The starting design is a 92-residue minibinder that lays its second helix across the copper chaperone PCu(A)C from Solimonas, with further contacts from its first strand and first helix. All structures and binding outcomes here are computed predictions, not measurements.

Target: MKIAGHPILSAAALLLASSAAVAAQPASPVVENAWIRMLPGDLPAAGYFDLRNRSDASRKLVSADSPAFMMTMLHQSSEQNGQSQMQHVDDVALPAHGVVHFAPGSYHLMLMQAKNPLTVGEHIPVSLQFSDGSSVKVEFVVRPAGASGP

Starting binder: GTIRVTINARLSADRTRRVVVEYDEDGILRITLDDGNQLVFRIDGDESEVIRYDPDFDPGLFELAERIVEMAKLLNRADFTDFLLILAYHAQ

Modelled complex:
């Protein structure tokens, strides 16, 4: 007794592999014009950049780190009664679709105790961490003390 | 405006001097100690000239003063302000 026919069928429908849909990620902040001012001696270096929020949600930059330095800090310059000062800040507000400038007289990264001597033209990885748990890794170019940008 | 930064310079474990650095728009750089003694320089591009030297100015601060003058010759005013603030943080 022979059993004829295998309905194959429709097995073509069974070969449709569903691909996992790629979920849209919120737009990451963009870092532009990132550079490090090298200062003489064992002085901390200063990190500068422009930070753009492409999201409808406001964010805060809450920390920065780099394997090239023992410690990094967020600092803000200010003036009171004709005197310039700077202070550590715990975070930097980044409004929805806003831009924050890390520039002389404003914010900077304080980059302390380089693990190896810095070299002009060197690219240093710096990671920026945000209040929503996201991070951005950026290459900063090392420039001599008299430089005015990357 | 006049750039003004106060530096509490630690010279040794038990010796700290307060230094006020002022740099006006005419290129006059004034370094004043907490006892009133001063060093004053005229900065003109990449050159400097001592225009006042009080003989009792603490010589333990000469290296700090030289670094300040060197950077004043090299940096624009906003960058020099940032340098002074970084120096003030480091020196204390």

On the binder's second helix, F83, L85, I86 and Y89 cover a largely nonpolar target surface that includes L39, L43, P44, M86, M110 and M112. Binder D79, D82 and H90 add polar links to target R37, Y48 and D42, respectively. Each mutant is made from, and compared with, the best design so far, called the parent.

Binder L85, in the second helix, rests on target S84, Q85 and M86. How does L85->M affect recognition of the target?

Prediction: Recognition suffers greatly. Methionine keeps those partners and reaches target S77, while binder V5 and I86 gain contacts with target S84 and M86, respectively. The contacts do not explain the loss, though ordering a more flexible side chain may carry a cost.

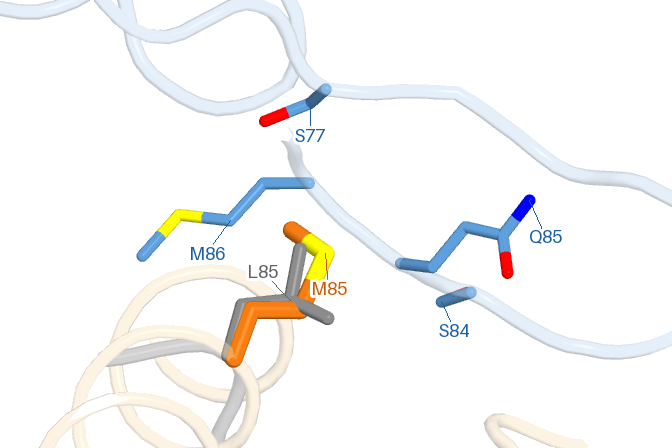
L85->M beside target S77, S84, Q85 and M86, with the old side chain gray, the new one orange and target residues blue. Only one of the repeated predictions is pictured each time, with dashes for its possible hydrogen bonds; the text goes by what most predictions agree on, which may be fewer bonds.

Binder T6, in the first strand, hydrogen-bonds to target Q83. What is the binding outcome of T6->I?

Prediction: An improvement, and this mutant becomes the parent. Isoleucine trades the hydrogen bond for packing against Q83. Its branched side chain suits a strand, and covering glutamine's methylene groups may be worth more than a bond that water can also supply.

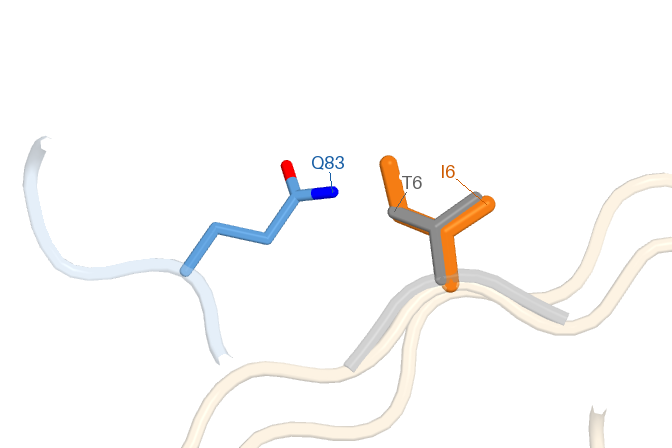
T6->I beside target Q83.

Binder L74, in the first helix, lies against target A145 and G146. Were the binder to carry L74->I, how would it fare?

Prediction: Likely on par with the parent, which is retained. Isoleucine only grazes those loop residues, suggesting that close packing here contributes little.

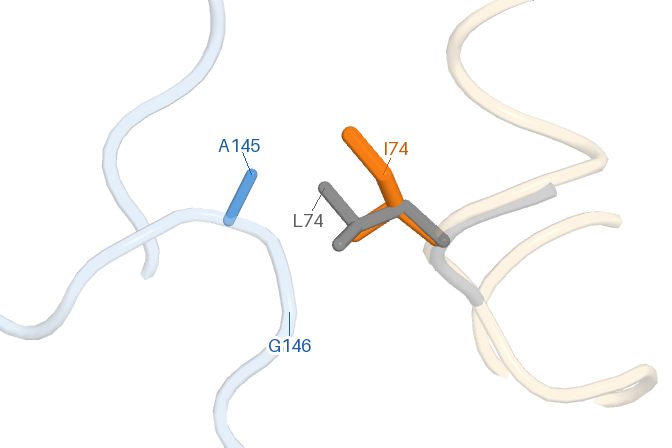
L74->I beside target A145 and G146.

Binder A78, in the second helix, makes faint contact with target P104. Does A78->G tighten or loosen the modelled complex?

Prediction: It loosens the complex. Glycine brushes P104 much as alanine does, so the contacts offer no explanation. Its extra backbone freedom may unsettle the helix in this particular sequence.

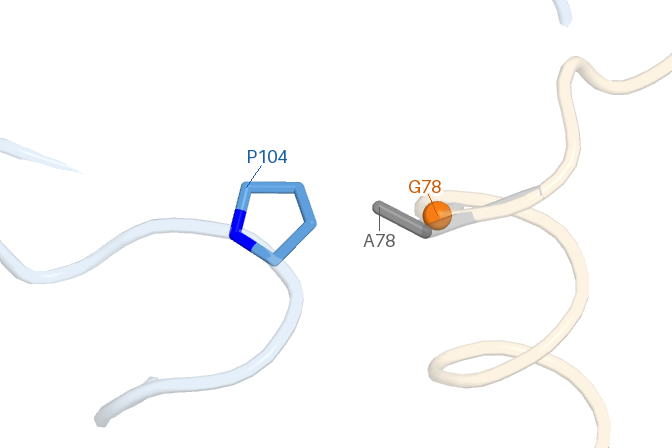
A78->G beside target P104.

Binder S48, in the fifth strand, has no lasting contact with the target. Claim: the S48->A mutant and the parent are expected to bind about equally. True or false?

Prediction: True, and the parent stays. Alanine also sits clear of the target, which presumably makes the lost hydroxyl unimportant.

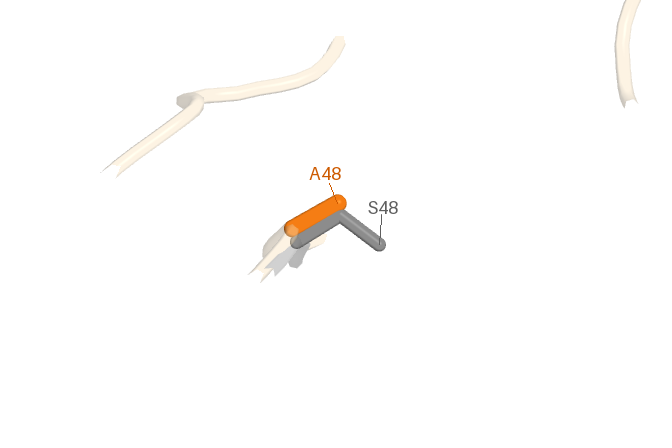
S48->A, with no target residue near enough to draw.

Binder R67, in the first helix, leans on target P40. With R67->M, would predicted binding get stronger?

Prediction: Yes, and the substitution joins I6 in the new parent. Methionine also sits against P40. An uncharged, nonpolar chain is plausibly a better partner for the proline ring.

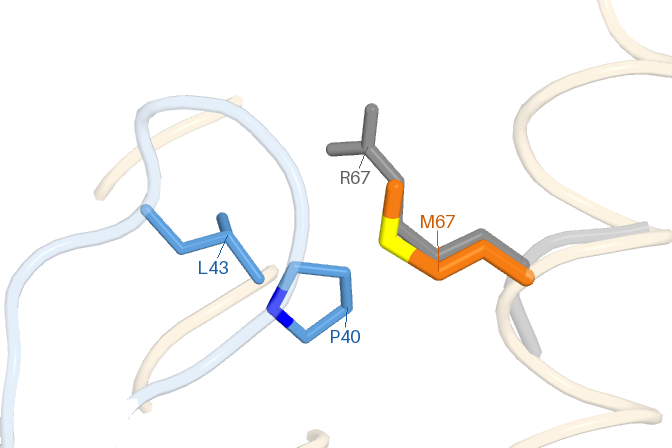
R67->M beside target P40 and L43.

In the binder's second helix, A78 grazes target P104, T81 grazes target S84, F83 meets target L43, and Y89 covers target H75, M86, M110 and M112. What does A78->L/T81->K/F83->L/Y89->Q do to recognition?

Prediction: Recognition suffers severely, and the binder can no longer be placed reliably. Removing two aromatic rings from a nonpolar surface is a plausible cause, but no single substitution can be blamed.

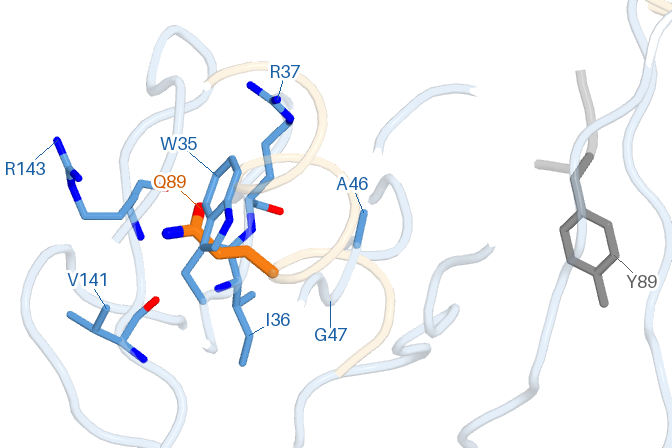
Y89->Q, with the mutant overlaid on the parent's pose and target residues including W35, I36, R37 and A46.

Binder I86, in the second helix, nestles among target L39, P44 and M110. What is the expected binding outcome of I86->Q?

Prediction: A large reduction, with no well-defined arrangement on the target. Glutamine probably puts a polar amide among nonpolar side chains that cannot replace its hydrogen bonds to water.

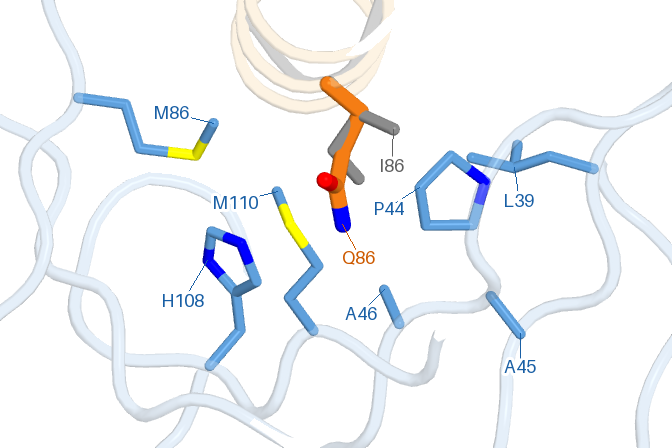
I86->Q among target residues including L39, P44, M86 and M110.

Binder L74 touches target A145 and G146. In the second helix, binder L85 lies along target S84 to M86, binder I86 meets target L39, P44 and M110, and binder L87 skims target L43. How would L74->V/L85->P/I86->L/L87->G fare?

Prediction: Likely far worse than the parent, with its placement uncertain. Proline removes a backbone hydrogen-bond donor and glycine adds flexibility, so the helix may be disrupted, although the four effects cannot be separated.

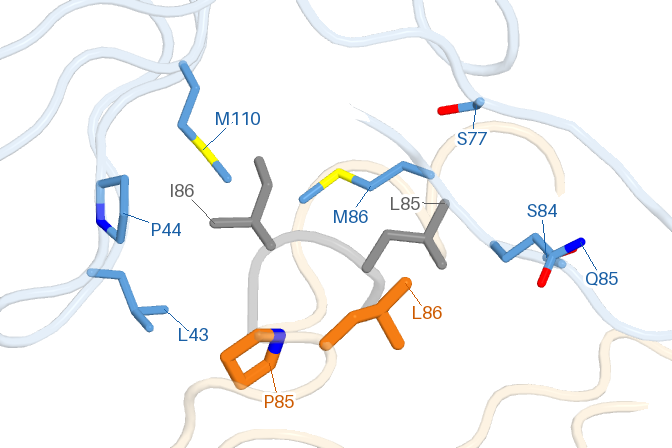
L85->P/I86->L overlaid on the parent's pose, near target residues including P44, S84, M86 and M110.

Binder I6 contacts target Q83. In the binder's first helix, G60 has no stable target partner, M67 meets target P40, and L74 meets target A145 and G146. Does I6->T/G60->D/M67->R/L74->E tighten or loosen the modelled complex?

Prediction: It loosens the complex greatly. T6 regains its hydrogen bond to target Q83, D60 remains unengaged, and R67 only brushes target L43. Binder E74 and R4 hydrogen-bond to the target backbone at G146 and G82, respectively, and binder L75 reaches target A145. Undoing two earlier gains probably contributes to the loss.

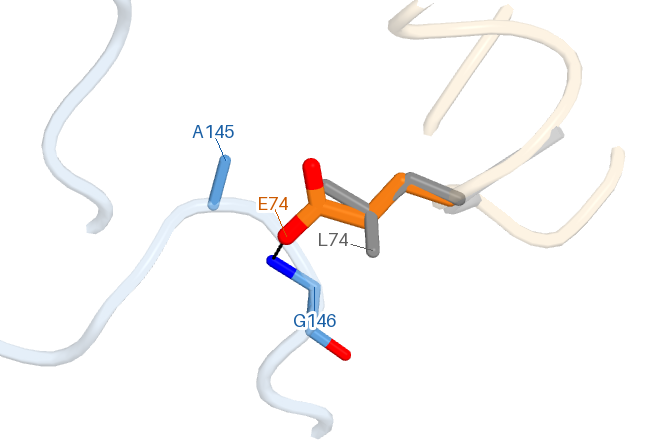
L74->E, one of four substitutions, beside target A145 and G146.

The parent still has L74 against target A145 and G146. Claim: L74->E alone leaves predicted binding about equal. True or false?

Prediction: True, so leucine stays. Glutamate lies against target G146 and hydrogen-bonds to its backbone, while binder L75 picks up target A145. The position appears tolerant, which points to the other substitutions, or the combination, for the previous loss.

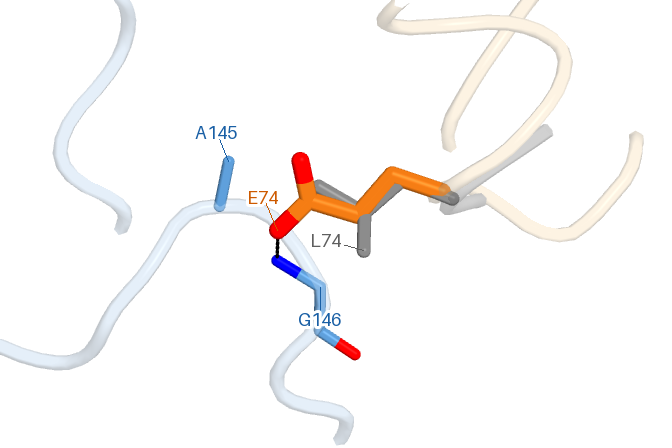
L74->E beside target A145 and G146.

Binder D79, in the second helix, rests against target R37 and forms a salt bridge with it. Would D79->G strengthen modelled binding?

Prediction: No, it would weaken sharply, leaving no dependable picture of the complex. Glycine removes the charge pair and also favors helices poorly. Either could matter, and this mutant cannot distinguish them.

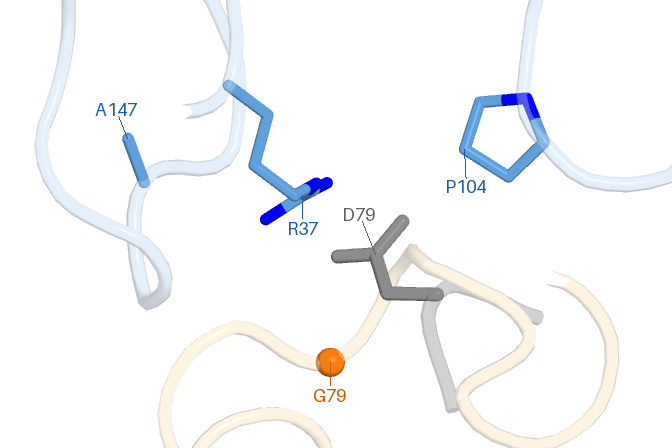
D79->G overlaid on the parent's pose, near target R37, P104 and A147.

Binder Q38, in the fourth strand, has no persistent target contact. Binder A78 grazes target P104, D79 pairs with target R37, and Y89 covers target H75, M86, M110 and M112. How does Q38->E/A78->G/D79->A/Y89->W affect recognition?

Prediction: Recognition improves, and all four substitutions pass into the parent. W89 keeps the target methionines and exchanges H75 for P44. G78 makes a backbone-to-backbone hydrogen bond with target G105, A79 only skims target R37 and P104, and E38 stays unengaged. Binder L85 gains target S77, while binder H90 loses its hydrogen bond to target D42.

The larger ring may cover the methionine patch better, but no substitution can take sole credit. In this combination the salt bridge is dispensable, and a glycine that hurts alone is accommodated.

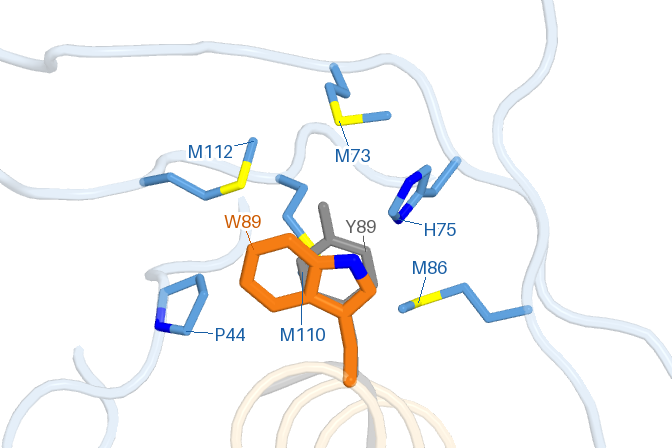
Y89->W beside target P44, M73, H75, M86, M110 and M112.

Binder M71, in the first helix, sits against target P40. What is the computed binding outcome of M71->Q?

Prediction: A reduction. Glutamine still meets P40, and binder L75 gains target A145. As at binder position 67, the proline seems to prefer a nonpolar neighbor.

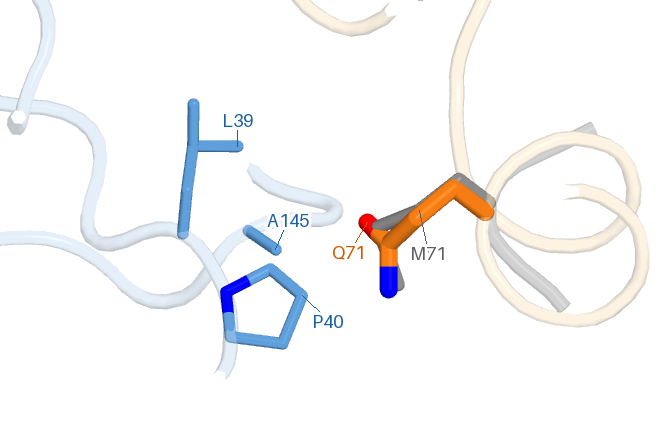
M71->Q beside target L39, P40 and A145.

Along the binder's second helix, A79 skims target R37 and P104, L85 lies on target S77 and S84 to M86, L87 grazes target L43, and H90 covers target D42 to P44. How would A79->V/L85->I/L87->G/H90->Y fare?

Prediction: Likely far worse than the parent, with no trustworthy placement. Valine, isoleucine and glycine all favor helices less than the residues they replace, and tyrosine adds bulk. Any of these might contribute.

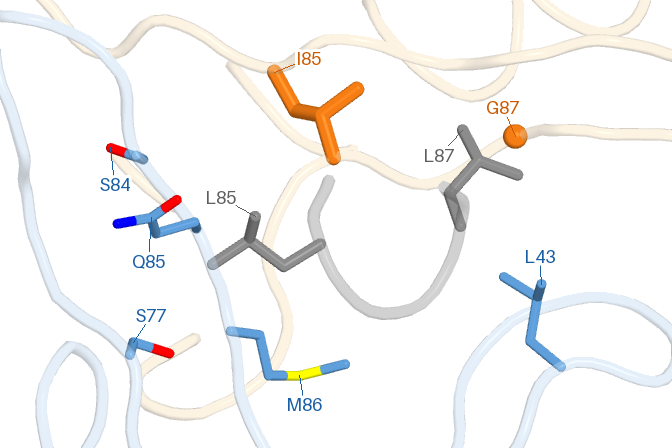
L85->I/L87->G overlaid on the parent's pose, near target L43, S77, S84, Q85 and M86.

Binder W89, late in the second helix, spans target P44, M86, M110 and M112. Does W89->K tighten or loosen the modelled complex?

Prediction: It loosens the complex greatly. Lysine touches target H75, M86 and M110 but loses P44 and M112. A slender, charged chain is probably a poor replacement for a broad ring on this nonpolar patch.

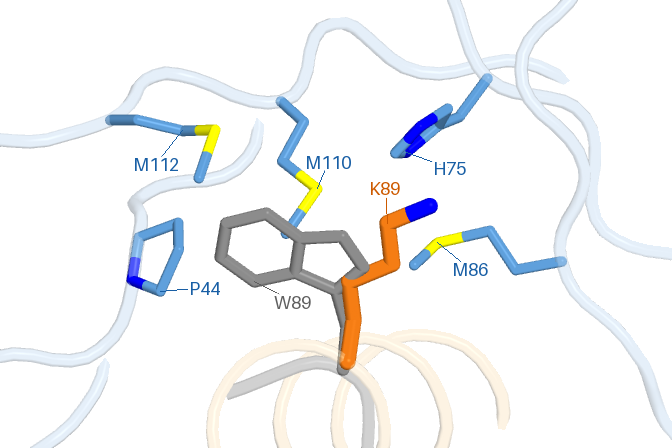
W89->K beside target P44, H75, M86, M110 and M112.

Binder R4, in the first strand, shares a backbone-to-backbone hydrogen bond with target S84. Claim: R4->M leaves expected binding about the same. True or false?

Prediction: True, and the parent keeps arginine. Methionine preserves the bond and adds packing against target Q83. The useful contact here seems to be the backbone's, which either residue supplies.

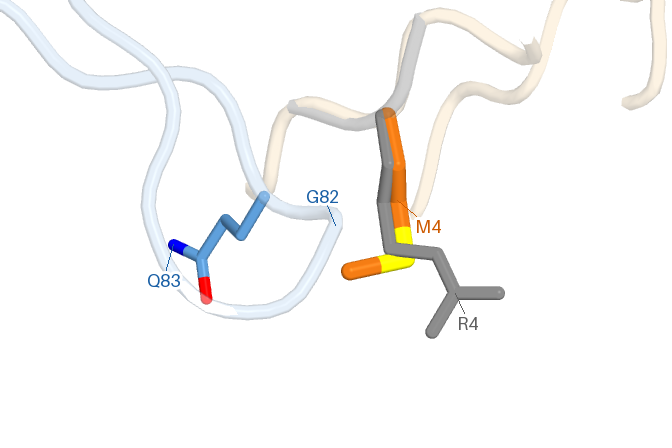
R4->M beside target G82 and Q83.

The best design overall carries T6->I/Q38->E/R67->M/A78->G/D79->A/Y89->W. It is predicted to bind far better than the starting design, with a confidently modelled interface.

Final binder: GTIRVIINARLSADRTRRVVVEYDEDGILRITLDDGNELVFRIDGDESEVIRYDPDFDPGLFELAEMIVEMAKLLNRGAFTDFLLILAWHAQ

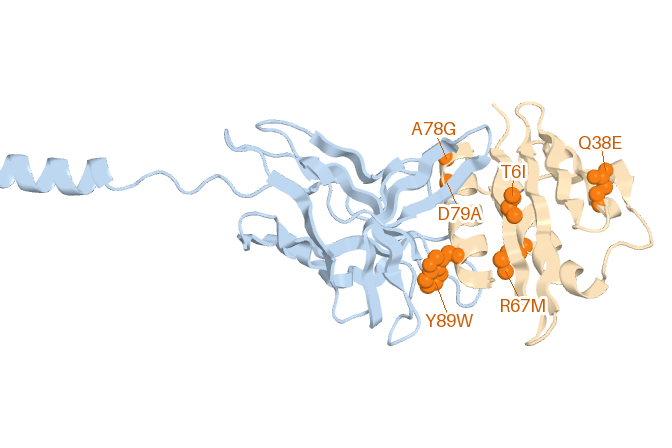
The final complex, with the target pale blue, the binder pale orange and side chains that differ from the start as orange spheres.

For this target, the predictions favor an intact second helix bearing leucine at binder position 85 along target S84 to M86, nonpolar isoleucine at 86 against target L39 and P44, and a large aromatic at 89 over the target methionines. Binder F83 and H90 flank these residues, and D82 hydrogen-bonds to target Y48, S77 and the G105 backbone, though none of those three binder residues is tested alone.

Around this core, the predictions favor methionines at binder 67 and 71 against target P40, and isoleucine at binder 6 against target Q83. Binder positions 4 and 78 supply backbone hydrogen bonds, and 4, 48 and 74 tolerate the single substitutions tried. The predictions disfavor glutamine at binder 71 or 86, lysine at 89, methionine at 85, and most mutants that put glycine or proline into the second helix. G78 is favored only in the combination that includes A79 and W89.